The target is the mitochondrial J-type co-chaperone jac1 from Schizosaccharomyces pombe.

Target sequence: FHSSSCQSEAKNFYKQFEGDISDPPPKGPFDIDLGALKSSYLRKMKTLHPDVAQGKDAALAQRDSAELSKAYNTLKAPLTRAEYILQLQGINPVSEDISNSDPEFLMEIMDVHENISASRDSPEKLLQLSQENQGRKVQEINEIRKAMESSNWDSALLYVNRLRYWNTIDKILHDL

Starting nanobody, numbered sequentially along the chain: EVQLVESGGGLVQPGGSLTLSCAASGFTFSSNMMAWYRQAPGKKRELVAGITSGGSTVYADSVKGRFTISRDNAKNSVYLQMNSLRAEDTAVYYCATRTWGKYTYMDVWGQGTLVTVSS

The two are predicted to dock like this:
Amino acid sequence: FHSSSCQSEAKNFYKQFEGDISDPPPKGPFDIDLGALKSSYLRKMKTLHPDVAQGKDAALAQRDSAELSKAYNTLKAPLTRAEYILQLQGINPVSEDISNSDPEFLMEIMDVHENISASRDSPEKLLQLSQENQGRKVQEINEIRKAMESSNWDSALLYVNRLRYWNTIDKILHDL
Amino acid sequence: EVQLVESGGGLVQPGGSLTLSCAASGFTFSSNMMAWYRQAPGKKRELVAGITSGGSTVYADSVKGRFTISRDNAKNSVYLQMNSLRAEDTAVYYCATRTWGKYTYMDVWGQGTLVTVSS
């Protein structure tokens, strides 16, 4: 009997914080109250700390604490949260068939890389490019929110792929 | 005010050629990517060709090898050379750009110029 395509309710990341955050789209909003999420995470981690658990319970607490940390780190960031929601819908968030065959998007990416290369010796221009890239990320997150809350999963996947690229651009700009 | 004005459309026979022009004003032309889109009756507007601020180009598969986009920053103009025209190239062609602070779609469009390829 195969259970890998159905995440157990104990392993659903939203269920780890049940009562403290809303359900995922389409039932609930895409946005999460990050303060509530962090508070829930810290409270639950306190009861799972190895110093509190003993024997067999200590080994289970270590595994459960690792699972809770993974859930928290996944849900706190918009990109990984969106990827996880797509996985809950049975959609591979990194499918090659949906990524980067779009010449319009390719043109955008090429233009951004050219501007970064041309601005490498100007901290002021690099800061401006970073600010522009934050604008790109906000715009993609808004489109992800709209798509997921209307159950438009093809659009959600499209915008998740775009957000992933802009996160990579952030890393490039940060490492300069 | 940002404006894009296309010209050069017309009636042409299959196998013929046309050059479309787009004059731009109201923004720093050399800093912006430029693109040509087209829309045939009953179809969605589609990218034909794009050119980055640095001069790199992209093309839709349906026009590769036949169409060439270019820009002249001194004249604030972008051009589309269309060769080996086919009936399926019949459409209204639009010049478009993305202004500063717009990131997910083209936000300035010309009025369009009609290209009809017919025998």
């Amino acid at each position: 009997f195969h259970s890998s395509s159905c995440q157990s309710e104990a392993k659903n990341f939203y269920k780890q914080f049940e009562g403290d955050i809303s359900d995922p789209p389409p039932k609930g909003p895409f946005d999460i109250d990050l303060g509530a999420l962090k508070s829930s995470y810290l409270r639950k981690m306190k009861t799972l700390h190895p110093d509190v658990a003993q024997g067999k319970d200590a080994a289970l607490a270590q595994r459960d604490s690792a699972e809770l940390s993974k859930a928290y780190n996944t849900l706190k960031a918009p990109l990984t949260r969106a990827e996880y929601i797509l996985q809950l819908q049975g959609i591979n968030p990194v499918s090659e068939d949906i990524s980067n065959s779009d010449p319009e998007f390719l043109m955008e990416i090429m233009d951004v890389h050219e501007n970064i290369s041309a601005s490498r010796d100007s901290p002021e221009k690099l800061l401006q490019l970073s600010q522009e890239n934050q604008g790109r990320k906000v715009q993609e997150i808004n489109e992800i929110r709209k798509a997921m809350e209307s159950s438009n999963w093809d659009s959600a996947l499209l915008y998740v792929n775009r957000l992933r690229y802009w996160n990579t651009i952030d890393k490039i700009l940060h490492d300069l | 005010e940002v404006q894009l004005v296309e010209s050069g459309g017309g009636l042409v026979q299959p196998g013929g050629s046309l050059t479309l022009s787009c004059a731009a004003s109201g923004f720093t032309f050399s800093s912006n990517m430029m693109a040509w889109y087209r829309q045939a009756p009953g179809k969605k507007r589609e990218l034909v060709a794009g050119i980055t601020s640095g001069g790199s180009t992209v093309y839709a598969d349906s026009v590769k090898g036949r169409f060439t986009i270019s820009r002249d920053n001194a004249k604030n103009s972008v051009y589309l050379q269309m060769n080996s025209l086919r009936a399926e190239d019949t459409a209204v062609y639009y010049c478009a750009t993305r202004t500063w602070g717009k990131y997910t779609y083209m936000d300035v469009w010309g009025q369009g110029t009609l290209v009809t390829v017919s025998s």

All structures and binding effects here are computed predictions that experiments would still have to confirm.

## Candidate 1: position 107

Mutating the nanobody's Asp107 to His leaves predicted binding unchanged. This CDR3 aspartate has no stable partner, whereas histidine hydrogen-bonds to target Glu104. The pose also shifts: binder Trp100 and Tyr105 gain contacts, while Tyr103 leaves target Glu132 and Gly135. Gains and losses may cancel, and the starting design remains the current lead.

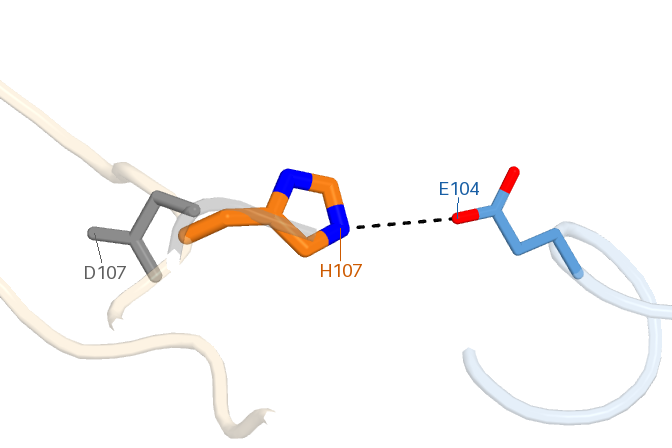
Asp107 to His near target Glu104, with the old side chain in gray, the new one in orange and the target in blue. Dashes in these pictures mark polar contacts in a single prediction; only those that persist from model to model count as bonds in the text.

## Candidate 2: positions 60 and 97

With Ala60 to Met and Thr97 to Ala, the nanobody ranks about the same. Neither position engages the target steadily, before or after. Elsewhere, binder Tyr103 trades its packing for a hydrogen bond to target Arg162, and binder Tyr105 reaches target Glu104, with no evident net benefit. Neither mutation is kept.

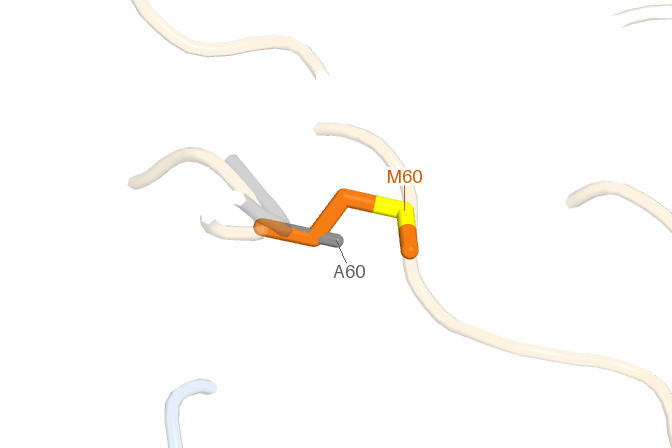
Ala60 to Met, with no target residue near enough to draw.

## Candidate 3: positions 32 and 33

Asn32 to Tyr and Met33 to Tyr, both in CDR1, are together predicted to strengthen binding. Tyr32 grazes target Asp111, Gln128 and Glu132, where asparagine had no lasting contact. Tyr33 keeps methionine's packing against target Met107 and Asp111 but gives up Glu108.

The pose shifts, bringing binder Trp100 against target Gly135 and Arg136, and binder Lys102 against target Gln131, while binder Tyr103 loses its earlier packing. The larger rings may help by reseating CDR3, though their contributions cannot be separated. This becomes the current lead.

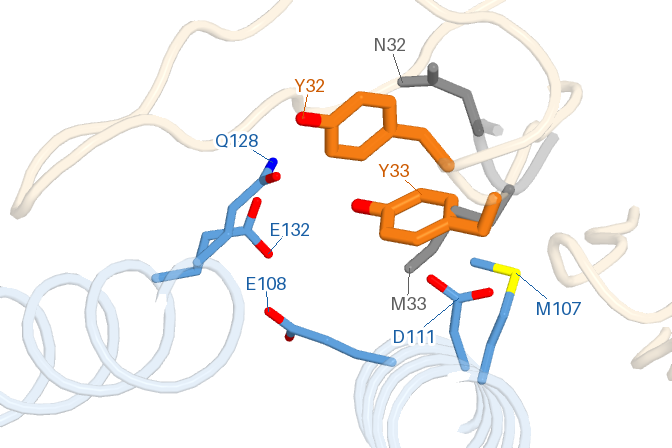
Asn32 to Tyr and Met33 to Tyr with target Met107, Glu108, Asp111, Gln128 and Glu132.

## Candidate 4: positions 54, 102 and 104

Combining Gly54 to Arg, Lys102 to Tyr and Thr104 to Gln reduces predicted binding. Arg54 lies against target Glu114 and Ala118, but glycine's backbone hydrogen bond to Glu114 is gone, and binder Ser56 comes off target Met110. Tyr102 still rests on target Gln131, and Gln104 still only skims target Gly135. Glycine allows backbone angles that other residues resist, so a disturbed CDR2 turn is plausible, though untested alone. All three mutations are dropped.

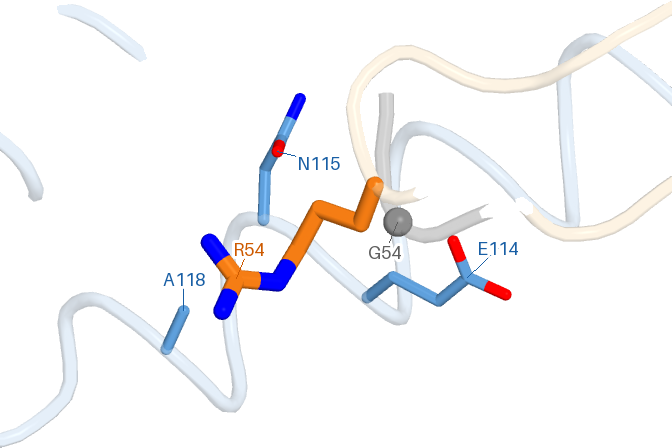
Gly54 to Arg beside target Glu114, Asn115 and Ala118.

## Candidate 5: positions 31, 99 and 101

With Ser31 to Asp, Thr99 to Val and Gly101 to Ser, predicted affinity increases. Ser31 only brushed target Asp111 and Asn115, whereas Asp31 hydrogen-bonds to Asn115 through the backbone. Val99 and Ser101 hold no steady contacts, but binder Arg98 gains a salt bridge to target Glu108, and the main chains of binder Lys102 and target Glu132 become hydrogen-bonded. This suggests better loop positioning more than a need for negative charge at 31. All three mutations enter the current lead.

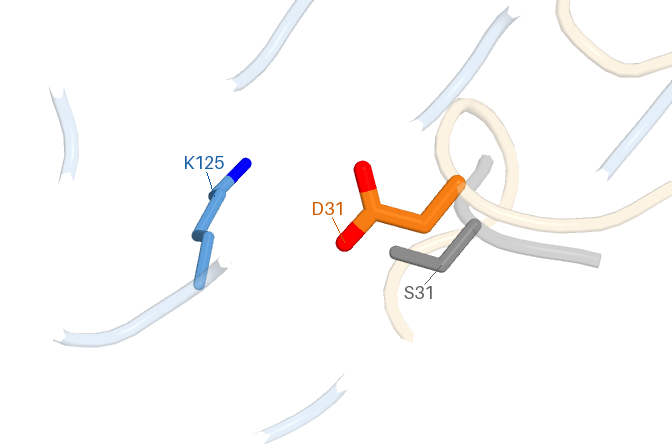
Ser31 to Asp with target Lys125.

## Candidate 6: positions 33 and 99

Tyr33 to Trp with Val99 to Ile is computed to be neutral. Tryptophan covers target Met107 and Asp111 as tyrosine did, and binder position 99 still lacks a stable partner. The extra bulk appears to find nothing new, and the current lead stands.

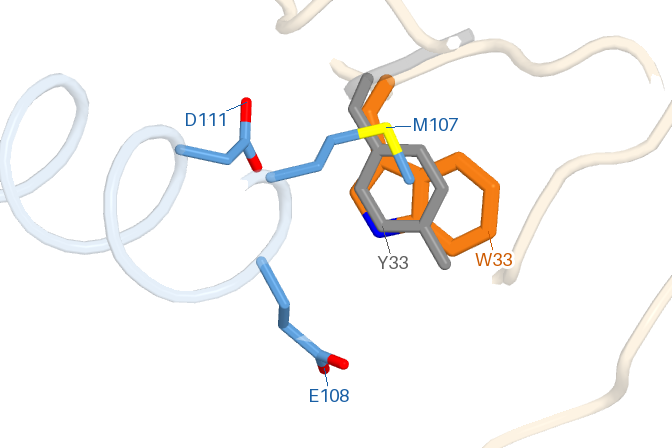
Tyr33 to Trp with target Met107, Glu108 and Asp111.

## Candidate 7: position 33

Tyr33 to Trp on its own also ranks level with the current lead. Packing against target Met107 and Asp111 persists, although binder Tyr105 slips off target Gln139. Either aromatic ring seems adequate for this patch, and tyrosine stays.

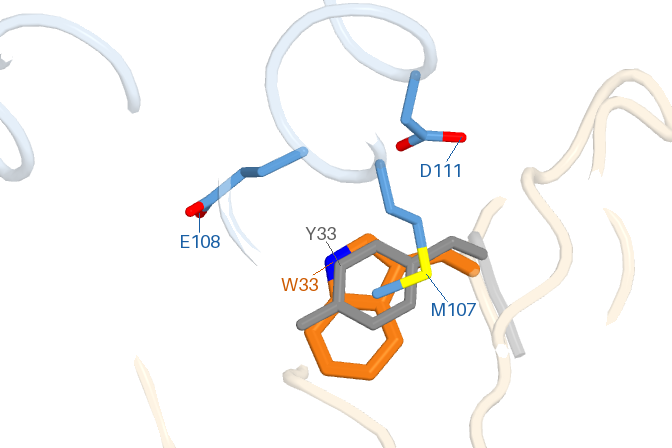
The single mutation Tyr33 to Trp beside target Met107, Glu108 and Asp111.

## Candidate 8: position 105

After Tyr105 to Gln, predicted binding is unchanged. Glutamine preserves the packing against target Gln139 and adds a hydrogen bond to it. Such a bond may merely replace those the two amides would make with water. The mutation is not retained.

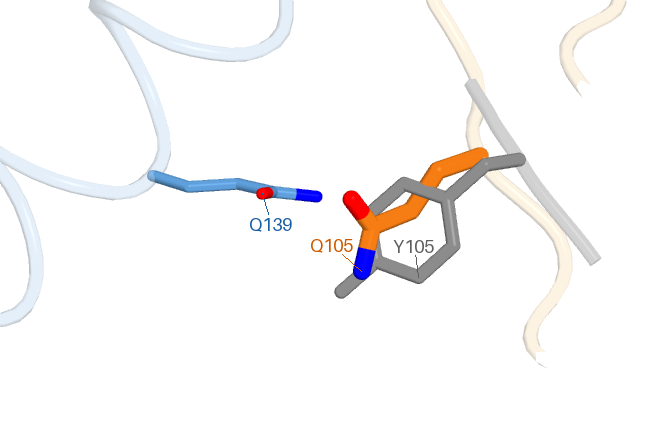
Tyr105 to Gln next to target Gln139.

## Candidate 9: positions 31, 33 and 60

Asp31 to Arg, Tyr33 to Trp and Ala60 to Met together rank slightly better. Arg31 exchanges the backbone hydrogen bond to target Asn115 for a salt bridge with target Glu132. Trp33 keeps the familiar packing, and Met60 has no steady contact.

A long cationic side chain suits this acidic surface, and the other two mutations appeared earlier in neutral candidates. The salt bridge is therefore a reasonable explanation, but no candidate isolates it. All three are carried into the current lead.

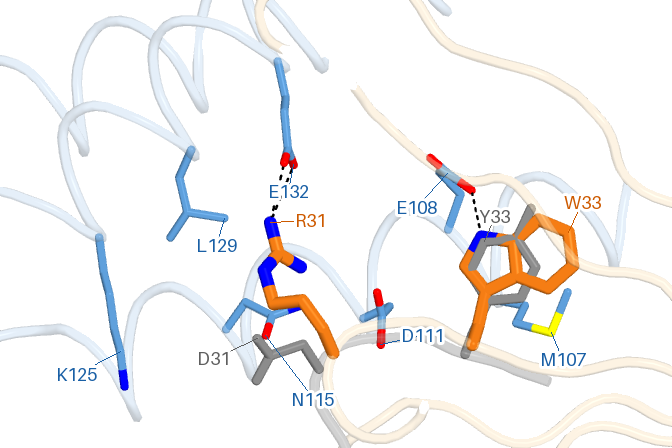
Asp31 to Arg and Tyr33 to Trp among target residues including Met107, Asp111, Asn115 and Glu132.

## Candidate 10: positions 34, 97 and 102

Met34 to Leu, Thr97 to Lys and Lys102 to Pro are jointly computed to be strongly unfavorable. Leu34, like methionine, only grazes target Met107, and Lys97 finds no partner on the target. Pro102 stays against target Gln131, but the main-chain hydrogen bond moves from target Glu132 to Gly135. Binder Tyr103 loses target Gln131 and Gln134, although binder Trp100 gains target Gln139.

Proline restricts the backbone and lacks an amide hydrogen, so it may reshape CDR3. An unpaired charge at the loop's base could also be costly. The set is discarded.

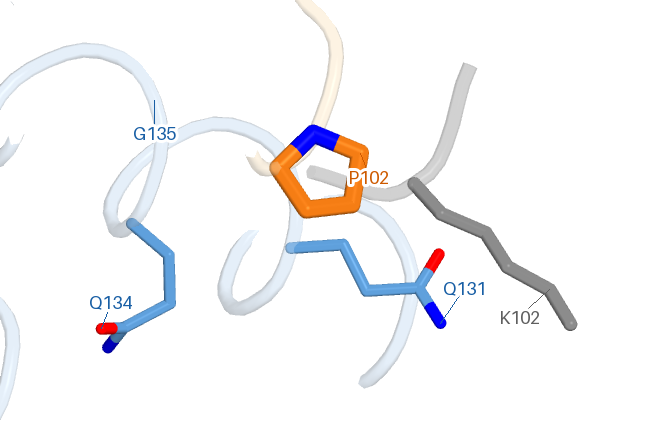
Lys102 to Pro near target Gln131, Gln134 and Gly135, with the old binder superimposed on the new pose.

## Candidate 11: positions 34 and 98

Pairing Met34 to Leu with Arg98 to Tyr is predicted to weaken binding. In the current lead Arg98 only brushes target Glu108, and tyrosine brushes target Glu104 instead. Leu34 remains marginal. In CDR2, Thr52 loses its packing against target Glu114 and Ser53 its hydrogen bond to target Asn115. Removing a positive charge near glutamates could hurt, as could altering Met34, which usually faces the nanobody's core. Neither mutation is kept.

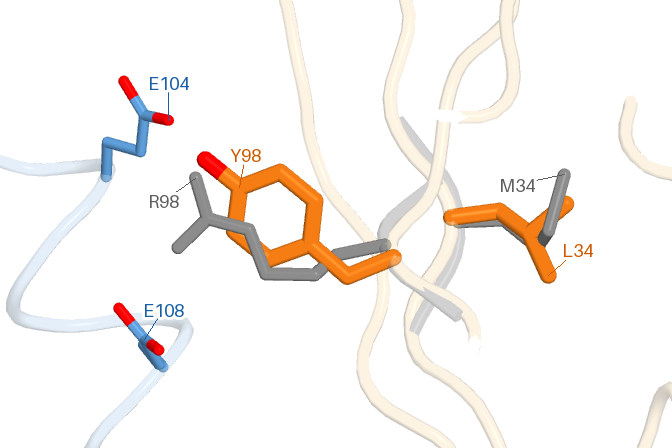
Arg98 to Tyr and Met34 to Leu with target Glu104 and Glu108.

## Candidate 12: positions 34 and 98 again

When Met34 to Leu accompanies Arg98 to Lys, predicted affinity decreases. Lysine forms salt bridges with target Glu104 and Glu108, yet binder Tyr37 loses its packing against that same Glu104, and binder Lys102 lets go of target Gln131 and Glu132. Keeping the charge is evidently not enough here. Every candidate carrying Leu34 ranks worse, which makes it suspect, though it is never tested alone. The current lead is retained.

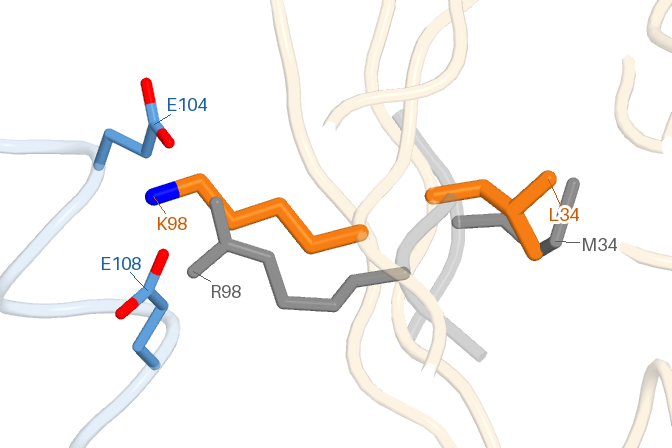
Arg98 to Lys and Met34 to Leu with target Glu104 and Glu108.

## Candidate 13: position 55

Gly55 to Arg makes no appreciable difference to predicted binding. Like glycine, arginine only skims target Glu114, forming no salt bridge. Binder Arg31 picks up target Asn115 while binder Thr52 and Ser53 lose contacts, perhaps an even exchange. Glycine stays.

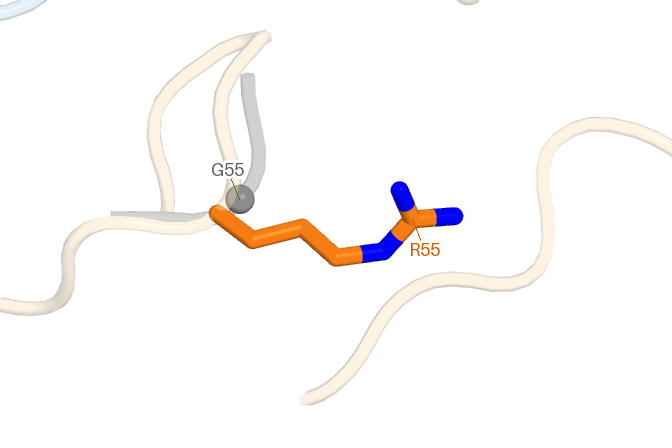
Gly55 to Arg, with no target residue close enough to show.

## Candidate 14: positions 31 and 35

Arg31 to Ser with Ala35 to Ser ranks worse. Ser31 loses the salt bridge to target Glu132 and only lightly touches target Asn115. Position 35 grazes target Met107 either way, and binder Thr52 no longer rests against target Glu114. The result fits a useful role for Arg31, although a new hydroxyl near the target's methionine may also contribute. Both mutations are dropped.

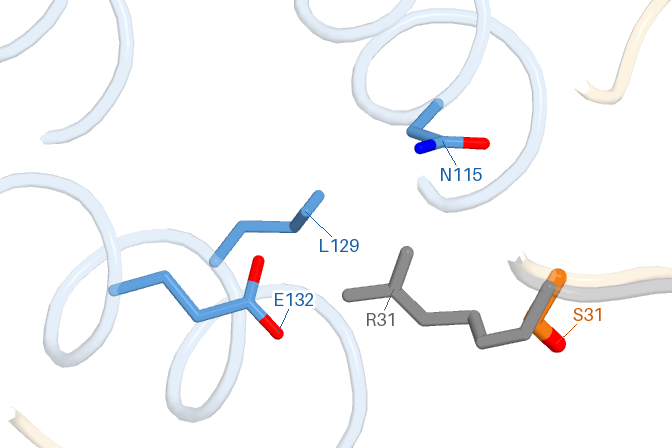
Arg31 to Ser with target Asn115, Leu129 and Glu132.

## The final design and what jac1 favors

Candidate 9 is the best overall and ranks far better than the start. It carries Ser31 to Arg, Asn32 to Tyr, Met33 to Trp, Ala60 to Met, Thr99 to Val and Gly101 to Ser, and its interface is predicted with confidence.

Final sequence: EVQLVESGGGLVQPGGSLTLSCAASGFTFSRYWMAWYRQAPGKKRELVAGITSGGSTVYMDSVKGRFTISRDNAKNSVYLQMNSLRAEDTAVYYCATRVWSKYTYMDVWGQGTLVTVSS

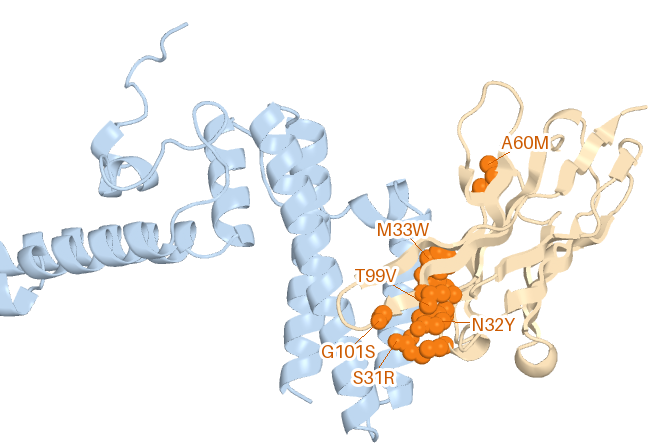
The final complex, with the target in pale blue, the binder in pale orange and side chains that differ from the start as orange spheres.

The predictions favor a binder that covers the hydrophobic residues of an acidic helical surface while hydrogen-bonding to the carboxylates around them. An aromatic residue at binder position 33, either Tyr or Trp, lies over target Met107 and Asp111. In the framework, hydrophobic Leu47 and Val58 cover target Pro103, Leu106 and Met107, while Tyr37 bonds to target Glu104. The small CDR2 residues Thr52, Ser53, Gly54 and Ser56 supply hydrogen bonds to target Asp111, Glu114 and Asn115.

Along target Gln131 to Gln139, the predictions favor binder Arg31 pairing with target Glu132, packing from binder Trp100 and Tyr103, and a backbone at binder position 102 that can also bond to that glutamate. Binder position 105 accepts Tyr or Gln.

They disfavor the combinations that put bulk at binder position 54, proline at 102 with lysine at 97, or serines at 31 and 35, and those that replace Met34 and Arg98. An added hydrogen bond or salt bridge does not reliably improve predicted binding, especially when established contacts are lost along the way.